# Fitting a Minibinder to a MEKHLA Domain

How does a small helical protein settle onto a surface where oily and charged groups lie side by side? Burying hydrocarbon is favorable, but taking water away from a charge is costly unless a partner replaces it. That was the problem posed by this site on a MEKHLA domain-containing protein from Cyanobacteriota.

The target sequence was: MTGIISSTTAPWLRPDAQALTNGLLISYQRAFAQPLLVCDQSGSFHRTAAQELFASPIAVLAHDHSADPLLTYANGTALRIWGHSWQTMVGMPSRLTAEESEQRERASALQQAQQSAGFRGYGGIRINQEGRRFMIHNARIWPLWDDNNEVCGQAAAFSSWWWI

The 74-residue minibinder started as: MESYEIWALLFRFALAELSGNYKDAEKLAKEIKKEISKKLSEEQIKFVKEQIKDIGNKKIQKIMLSFFESLVKQ

The predicted pose of the binder on its target:
């Protein structure tokens, strides 16, 4: 068995993940009129931005715009909090980040947040892969825009959370 | 700790250094030293070095590599 996670393979640096990261960051700037990342690099620094976003202490998630949205991104902080690998978390129904009893409230809150250009102050209860509950606090939620200027998903970021 | 987590700590350390956030940098440096003191395999070291060299921002790359190499050579 390798170091199964080969040093030549970083899933958050695959071309599709880099493109998603770029769209996520542009959409964040559109929603909040401020950059998410500390490194404000003009030009085509897609790889460095993807590396910074993944390494950020801010937990960041995204999901698609399907009827039962699937997670499309989770940075290292989100993976650690939820206790998932990238392979498990990306592609998972995003509703499963919350316990079944919380999923209706989450869906309603996210639908309400989708109606704004950018939503601040979101909070809610989530559950990790071991069944441990935690509260997220003061999260930002923003729509993701594609090249046709249409909503293609939703992203969330938070740095305040605690175990319940 | 997974190899990518060590790389992420190094990245955050370099960013704190460049931003003048020296309190945060000191905390991160202590955490990195603690994790590396557990002896990394050759495979883990190779992974971290390769990912550092893949960074486009040369200032971040230099700080991460210099610090990491100083620790793994002990």
């Amino acid at each position: 068995m390798t170091g199964i996670i080969s040093s030549t393979t970083a899933p958050w640096l695959r071309p599709d993940a880099q493109a998603l990261t770029n769209g996520l960051l542009i959409s964040y700037q559109r929603a909040f009129a401020q950059p998410l990342l500390v490194c404000d690099q003009s030009g085509s620094f897609h790889r460095t931005a993807a590396q910074e976003l993944f390494a950020s202490p801010i937990a960041v998630l995204a999901h698609d715009h399907s009827a039962d949205p699937l997670l499309t991104y989770a940075n290292g902080t989100a993976l650690r909090i939820w206790g998932h690998s990238w392979q498990t978390m990306v592609g998972m129904p995003s509703r499963l980040t919350a316990e079944e009893s919380e999923q209706r409230e989450r869906a309603s809150a996210l639908q309400q947040a989708q109606q704004s250009a950018g939503f601040r102050g979101y909070g809610g209860i989530r559950i990790n892969q071991e069944g441990r509950r935690f509260m997220i606090h003061n999260a930002r939620i923003w729509p993701l825009w594609d090249d046709n200027n249409e909503v293609c998903g939703q992203a969330a970021a938070f740095s305040s959370w605690w175990w319940i | 700790m997974e190899s990518y987590e060590i790389w992420a700590l190094l990245f955050r350390f370099a960013l704190a250094e460049l931003s003048g956030n020296y309190k945060d940098a000191e905390k991160l440096a202590k955490e990195i030293k603690k994790e590396i003191s557990k002896k990394l395999s050759e495979e883990q070291i190779k992974f971290v070095k390769e990912q550092i060299k893949d960074i486009g921002n040369k200032k971040i790359q230099k700080i991460m590599l210099s610090f990491f190499e100083s620790l793994v050579k002990q």

Nobody measured binding here, and all structures and outcomes came from computational prediction. Each mutant was made from the best design so far and compared with it. At the outset, the binder could not be placed on the target with confidence.

## The binder's third and first helices

The first mutant, p.Glu50Gln in helix 3, was expected to make little difference. It exchanged a negative charge for a neutral amide, and the binder's placement remained uncertain.

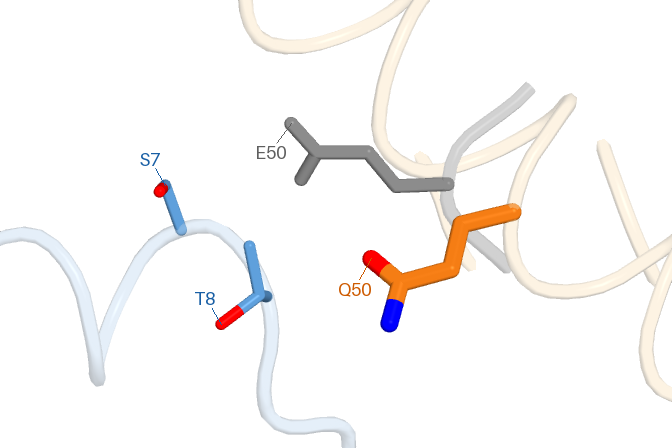
The p.Glu50Gln edit near target Ser7 and Thr8, with the old side chain in gray, the new one in orange and target residues in blue. Throughout, dashed lines are the polar contacts of just the one model drawn; some don't hold up in repeat predictions, and the text doesn't count them.

In the same helix, p.Phe47Ile was also expected to leave binding about where it was. The smaller, branched isoleucine found no lasting partner on the target, and phenylalanine stayed.

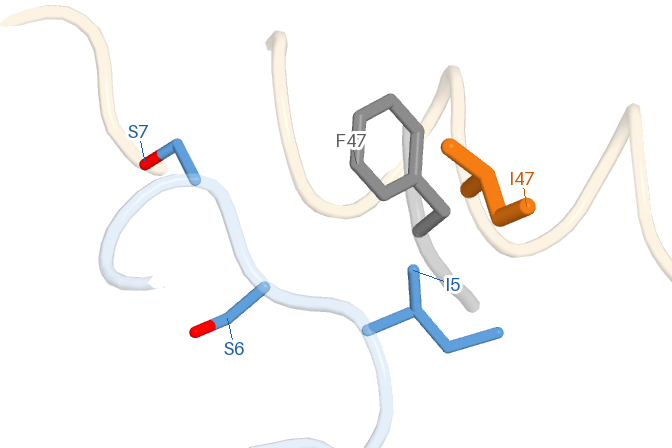
The p.Phe47Ile edit with target Ile5, Ser6 and Ser7.

Combining p.Arg12Lys in helix 1 with p.Lys46Trp and p.Gln51Asn in helix 3 was expected to hurt. Neither this mutant nor its parent docked convincingly, so contacts could not explain the decline.

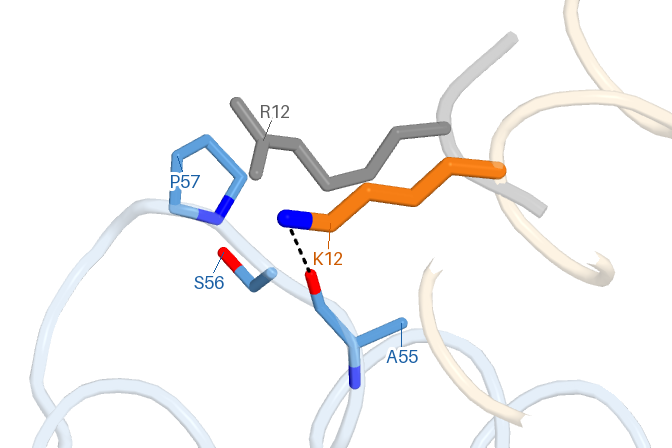
The p.Arg12Lys edit beside target Ala55, Ser56 and Pro57.

With p.Leu15Lys in helix 1, the design was expected to be a far stronger binder. The previously uncertain complex took on a defined arrangement, in which Lys15 formed a salt bridge with target Glu52. Leucine had nothing to offer a carboxylate, whereas a positive charge on a long, flexible arm plausibly anchored the helix. This became the best design so far.

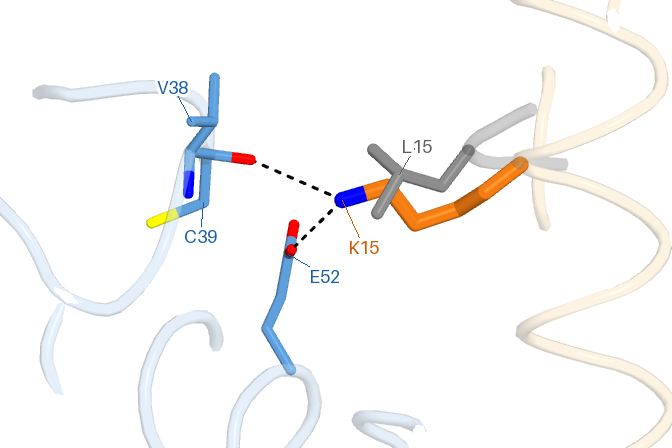
The p.Leu15Lys edit with target Val38, Cys39 and Glu52.

## Around target Gln51 and Glu52

The next mutant carried p.Phe11His and p.Lys15Ile in helix 1 and p.Asp54Ser in helix 3, and was expected to bind far more weakly. In the parent, Phe11 had rested against target Glu52 and Ala55, and Lys15 had paired with that glutamate. Binder Asp54 had made a salt bridge to target Arg47 and hydrogen bonds to target Gln51. With both charges and the phenyl ring gone, no reliable placement remained, though no single edit could be blamed.

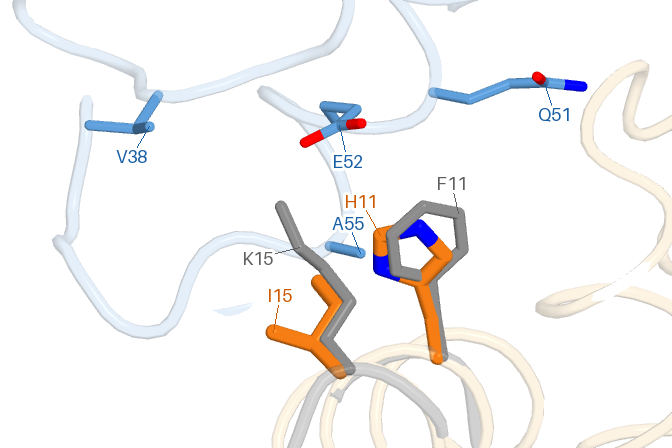
The p.Phe11His and p.Lys15Ile edits, overlaid on the earlier design's pose, with target Val38, Gln51, Glu52 and Ala55.

Together, p.Lys38Gln in helix 2, p.Gln51Asn in helix 3 and p.Ile55Thr in the following loop were expected to hurt badly. Binder position 38 had no stable contact before or after, and positions 51 and 55 only grazed the target. Elsewhere, binder Phe47 left target Trp12 and binder Asp54 lost a hydrogen bond to target Gln51, although binder Trp7 and Lys15 gained some packing. The damage may therefore have been indirect.

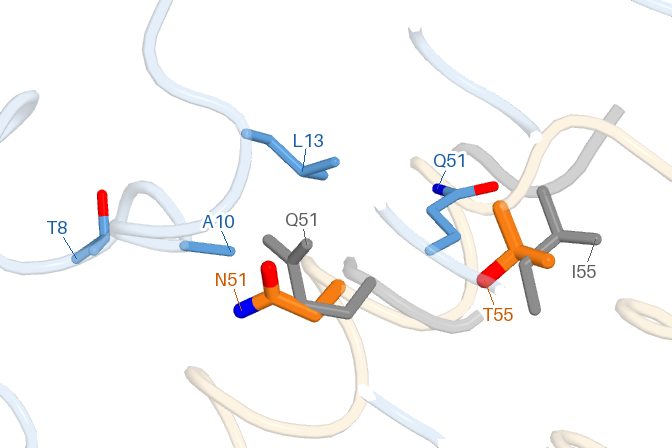
The p.Gln51Asn and p.Ile55Thr edits with target Thr8, Ala10, Leu13 and Gln51.

On its own, p.Ile55Lys gave what was expected to be a much weaker binder. Isoleucine had merely brushed target Gln51, yet with lysine the whole docking became uncertain. So light a contact hardly explained the loss; perhaps the hydrophobic side chain supported the binder's own loop.

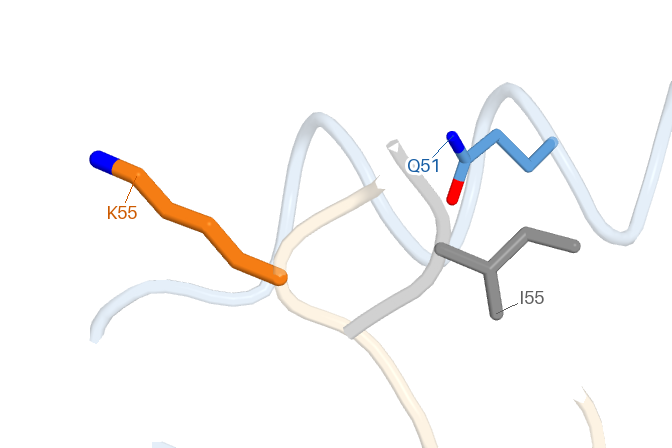
The p.Ile55Lys edit, overlaid on the earlier design's pose, beside target Gln51.

## Helix 2 and target Arg80

Shortening an acid in helix 2 through p.Glu35Asp was expected neither to help nor to hurt. Aspartate formed a salt bridge with target Arg80, where glutamate had lacked a consistent partner, but the edit was not kept.

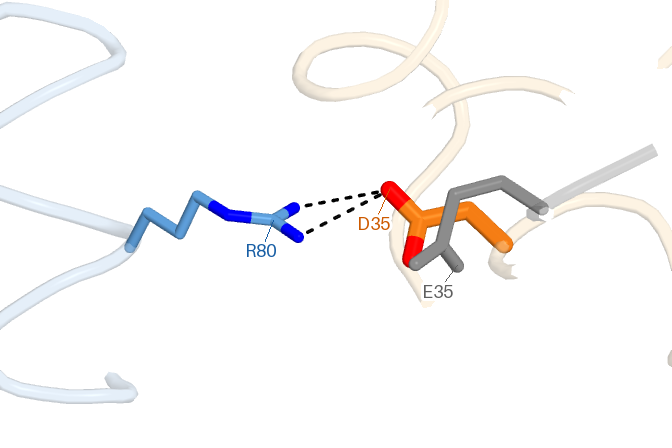
The p.Glu35Asp edit and target Arg80.

One turn away, p.Glu31Ser was likewise expected to be neutral, and was not kept either. It removed an existing salt bridge to target Arg80. Gaining or losing an ion pair from this helix thus seemed to matter little, possibly because water competed well for these charges.

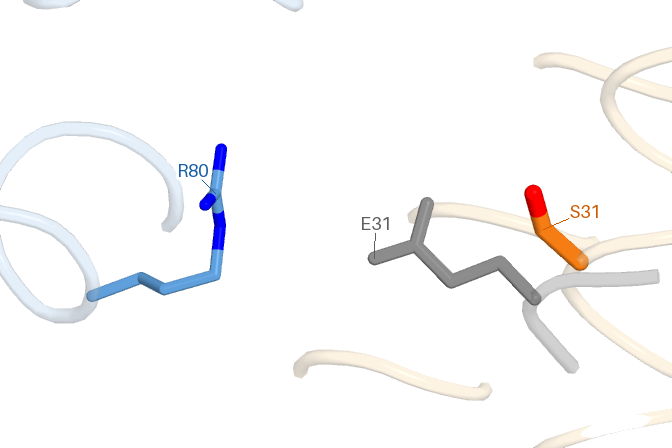
The p.Glu31Ser edit and target Arg80.

## Helix 1 and the surface around target Ala55

A mutant joining p.Met1Leu at the amino terminus with p.Arg12Tyr and p.Lys15Thr was expected to be far weaker. Binder Met1 had only skimmed target Arg80, but Arg12 had hydrogen-bonded to the backbone of target Ala55 and lain against both that residue and Pro57. Threonine, short and neutral, could not replace the lysine's salt bridge. The mutant had no dependable pose, plausibly from disturbing both sites.

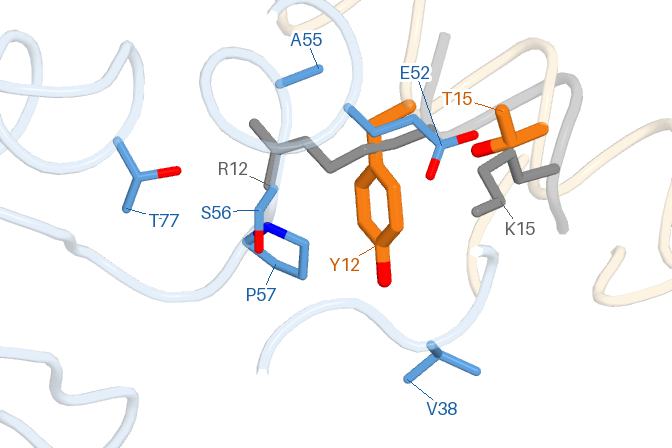
The p.Arg12Tyr and p.Lys15Thr edits with target Glu52, Ala55, Pro57 and their neighbors.

The edits p.Met1Gln, p.Phe11Asn and p.Phe47Glu were together expected to hurt severely. Binder Phe11 had covered target Glu52 and Ala55, while Phe47 had leaned on target Thr8 and Trp12. With polar groups replacing both rings, the binder no longer settled in a clear position, probably for lack of nonpolar surface to bury.

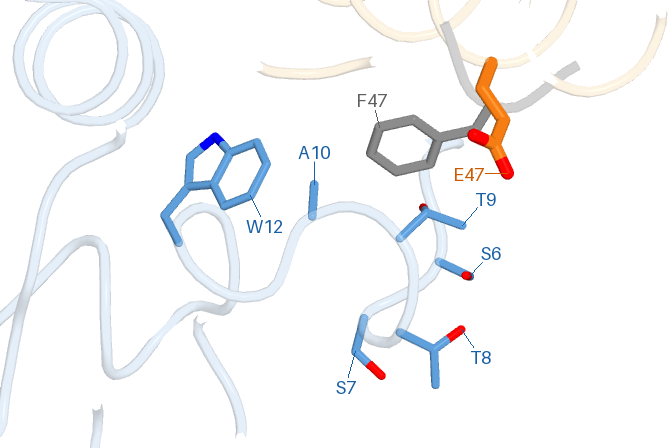
The p.Phe47Glu edit with target Ser6 through Ala10 and Trp12.

Much weaker binding was also expected from p.Arg12Gln, p.Lys15Leu and p.Ile55Leu. Gln12 kept the hydrogen bond to target Ala55 and Leu55 packed against target Gln51, but Leu15 met target Cys39 in place of the salt bridge to Glu52. The binder shifted, separating its Tyr4, Phe47 and Asn57 from target Gly76, Trp12 and Asp40, respectively. This fitted the idea that Lys15 held the interface in register.

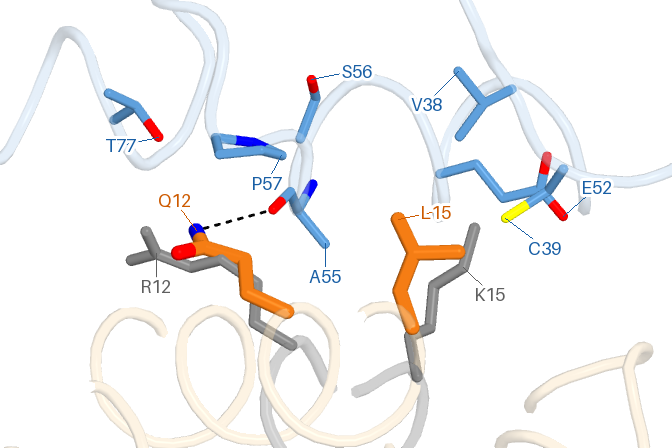
The p.Arg12Gln and p.Lys15Leu edits with target Cys39, Glu52, Ala55 and Pro57.

Near the start of helix 1, p.Tyr4Phe was expected to leave binding essentially unchanged. Either ring nestled among target Trp12, Phe54, Gly76 and Leu79, so the hydroxyl appeared dispensable. Binder Gln51 picked up a hydrogen bond to the backbone of target Thr8, but the mutant was not adopted.

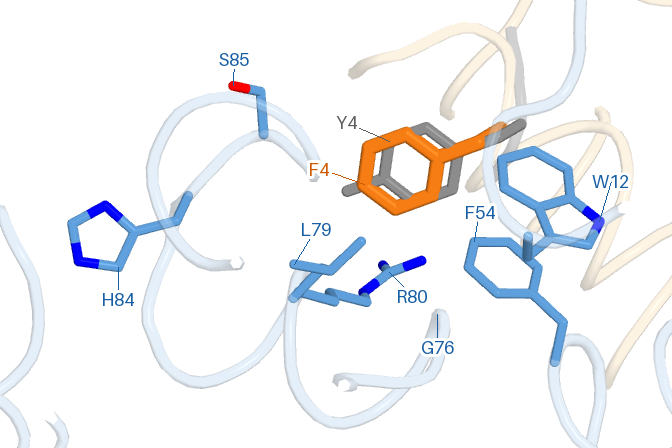
The p.Tyr4Phe edit among target Trp12, Phe54, Gly76 and Leu79.

The mutant bearing p.Phe11Met, p.Lys15Ile and p.Phe47His was expected to be a far weaker binder. It gave up the charge facing target Glu52 and altered the side chains covering target Ala55 and Trp12, and its placement became unreliable. Every mutant that lost Lys15 had fared very poorly, although each carried other edits too.

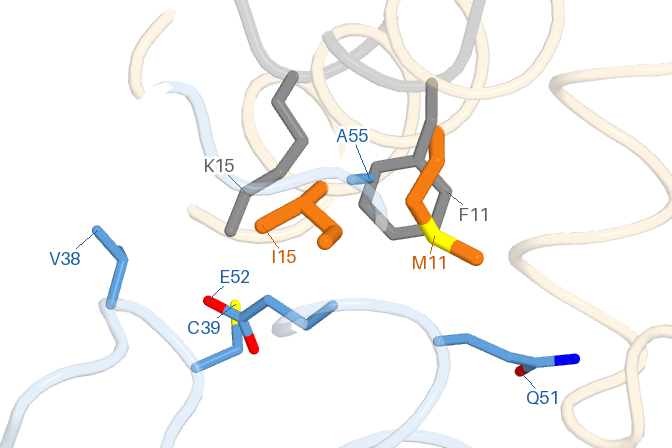
The p.Phe11Met and p.Lys15Ile edits with target Val38, Cys39, Gln51, Glu52 and Ala55.

When p.Tyr4Phe came with p.Phe11Tyr and the loop edit p.Gly56Ala, the set was expected to help. Phe4 occupied the same hydrophobic patch as the tyrosine before it. Tyr11 preserved the packing on target Glu52 and Ala55 and added a hydrogen bond to the glutamate, while Ala56 reached target Ser42 where glycine had made no regular contact.

Since p.Tyr4Phe alone had been neutral, the gain probably involved the other edits, whose shares could not be separated. All three were carried forward in the new best design so far.

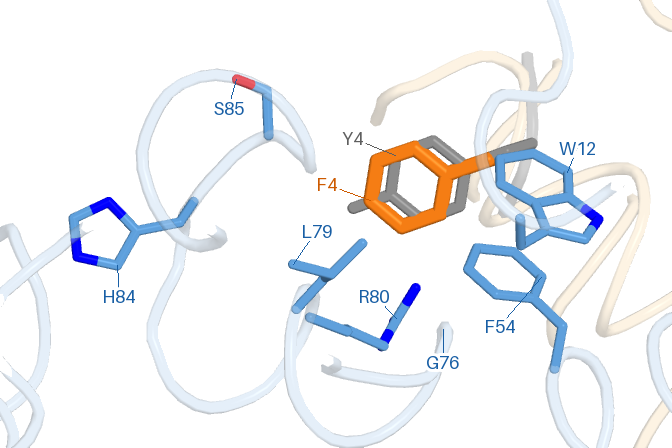
The p.Tyr4Phe edit in this mutant, with target Trp12, Phe54, Gly76 and Leu79.

## The end of helix 3 and its loop

Tried alone on this new background, p.Ile55Thr was expected to hurt. Threonine touched target Gln51 as lightly as isoleucine had. Hydrogen bonds involving backbone atoms appeared nearby, but binder Phe47 left target Trp12, Ala56 left target Ser42, and Asp54 traded its side-chain hydrogen bond to target Gln51 for a backbone one. As with lysine, a more polar residue here may have unsettled the loop and its neighbors.

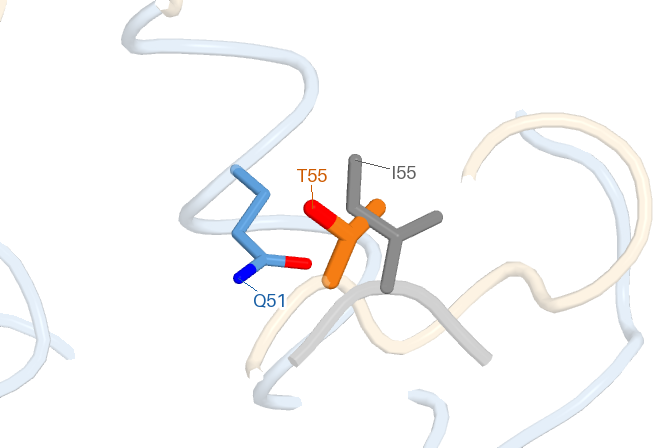
The p.Ile55Thr edit beside target Gln51.

A weaker binder was expected from p.Arg12Gln, p.Lys46Ala and p.Asp54Leu. Gln12 preserved arginine's contacts with target Ala55 and Pro57, and binder position 46 had no persistent contact either way. Leu54 made backbone hydrogen bonds to target Arg47 and Gln51, but lacked aspartate's salt bridge and side-chain hydrogen bond to them. Losing that carboxylate seemed the likeliest cause.

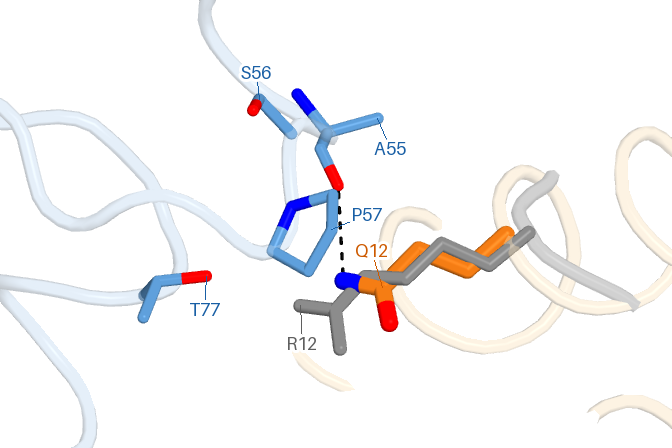
The p.Arg12Gln edit with target Ala55, Ser56, Pro57 and Thr77.

## Facing target Phe54 and Ala55

The combination of p.Ala8Glu and p.Tyr11Glu in helix 1 with p.Glu31Trp in helix 2 was expected to hurt greatly. Binder Ala8 had sat against target Ala55, Tyr11 had engaged target Glu52 and Ala55, and Glu31 had paired with target Arg80. Afterward, no convincing complex emerged. The new acids probably suffered from facing nonpolar surface and another carboxylate, although the bulky tryptophan may have contributed.

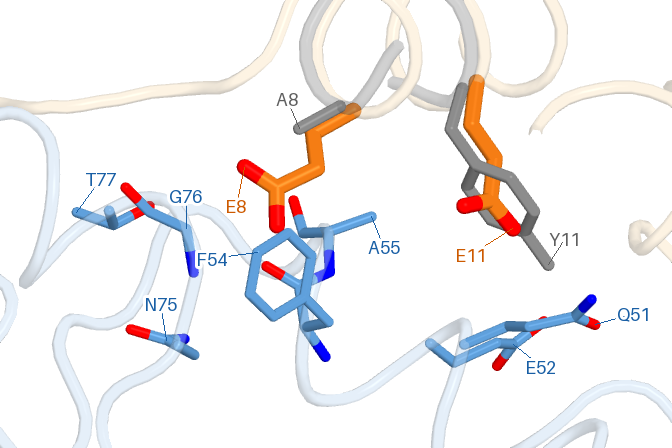
The p.Tyr11Glu and p.Ala8Glu edits, overlaid on the earlier design's pose, with target Glu52, Phe54, Ala55 and their neighbors.

The combination of p.Ala8Val, p.Arg12Gln and p.Gln51Asn was expected to give a stronger binder. Valine retained alanine's contact with target Ala55 and extended to target Phe54. Gln12 kept the hydrogen bond to the backbone of target Ala55 and the packing against target Pro57, while Asn51 stayed at the fringe, near target Thr8, Ala10 and Leu13. Binder Leu9 also came to rest against target Arg80. Fuller hydrophobic packing by valine was a plausible explanation, but no mutant isolated it, and all three edits were kept.

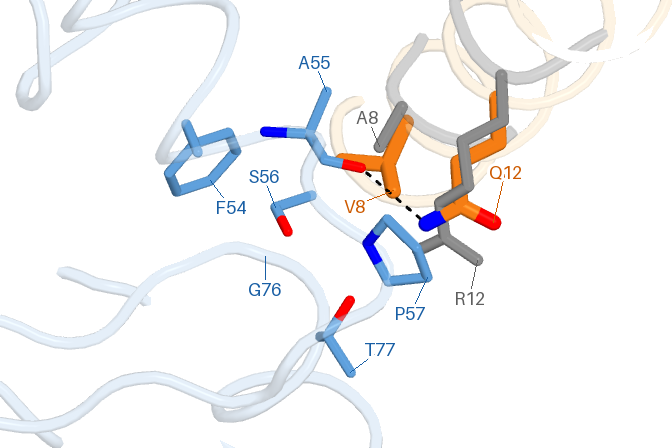
The p.Arg12Gln and p.Ala8Val edits with target Phe54, Ala55, Pro57 and their neighbors.

## The whole interface

That mutant was the best design overall, and was expected to be a far stronger binder than the start. It carried p.Tyr4Phe, p.Ala8Val, p.Phe11Tyr, p.Arg12Gln, p.Leu15Lys, p.Gln51Asn and p.Gly56Ala.

Its sequence was: MESFEIWVLLYQFAKAELSGNYKDAEKLAKEIKKEISKKLSEEQIKFVKENIKDIANKKIQKIMLSFFESLVKQ

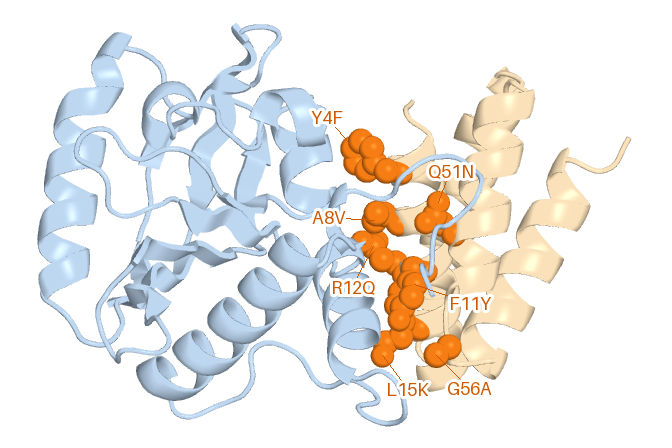
The final complex, with the target in pale blue, the binder in pale orange and side chains that differ from the start as orange spheres.

What, then, did this target want? The predictions favored an interface carried by binder helix 1, with the clearest evidence for lysine at position 15 opposite target Glu52. Along that helix they favored an aromatic ring at position 4 against target Trp12, Phe54, Gly76 and Leu79, a small hydrophobic residue such as valine at 8, and an aromatic at 11, where tyrosine could also hydrogen-bond to target Glu52. At binder position 12, either glutamine or arginine could bond to the backbone of target Ala55. Binder Trp7 lay across target Gln51, Phe54 and Ala55, and binder Glu5 and Leu9 met target Arg80, but none of these three was ever varied.

Beyond that helix, the predictions favored keeping binder Phe47 against target Thr8 and Trp12, an acid at binder position 54 facing target Arg47 and Gln51, and isoleucine at binder position 55. Salt bridges from helix 2 to target Arg80 made little predicted difference. The predictions disfavored polar or charged replacements for binder Ile55, along with combinations that removed Lys15 or Asp54, stripped the rings from positions 11 and 47, or placed acids at positions 8 and 11.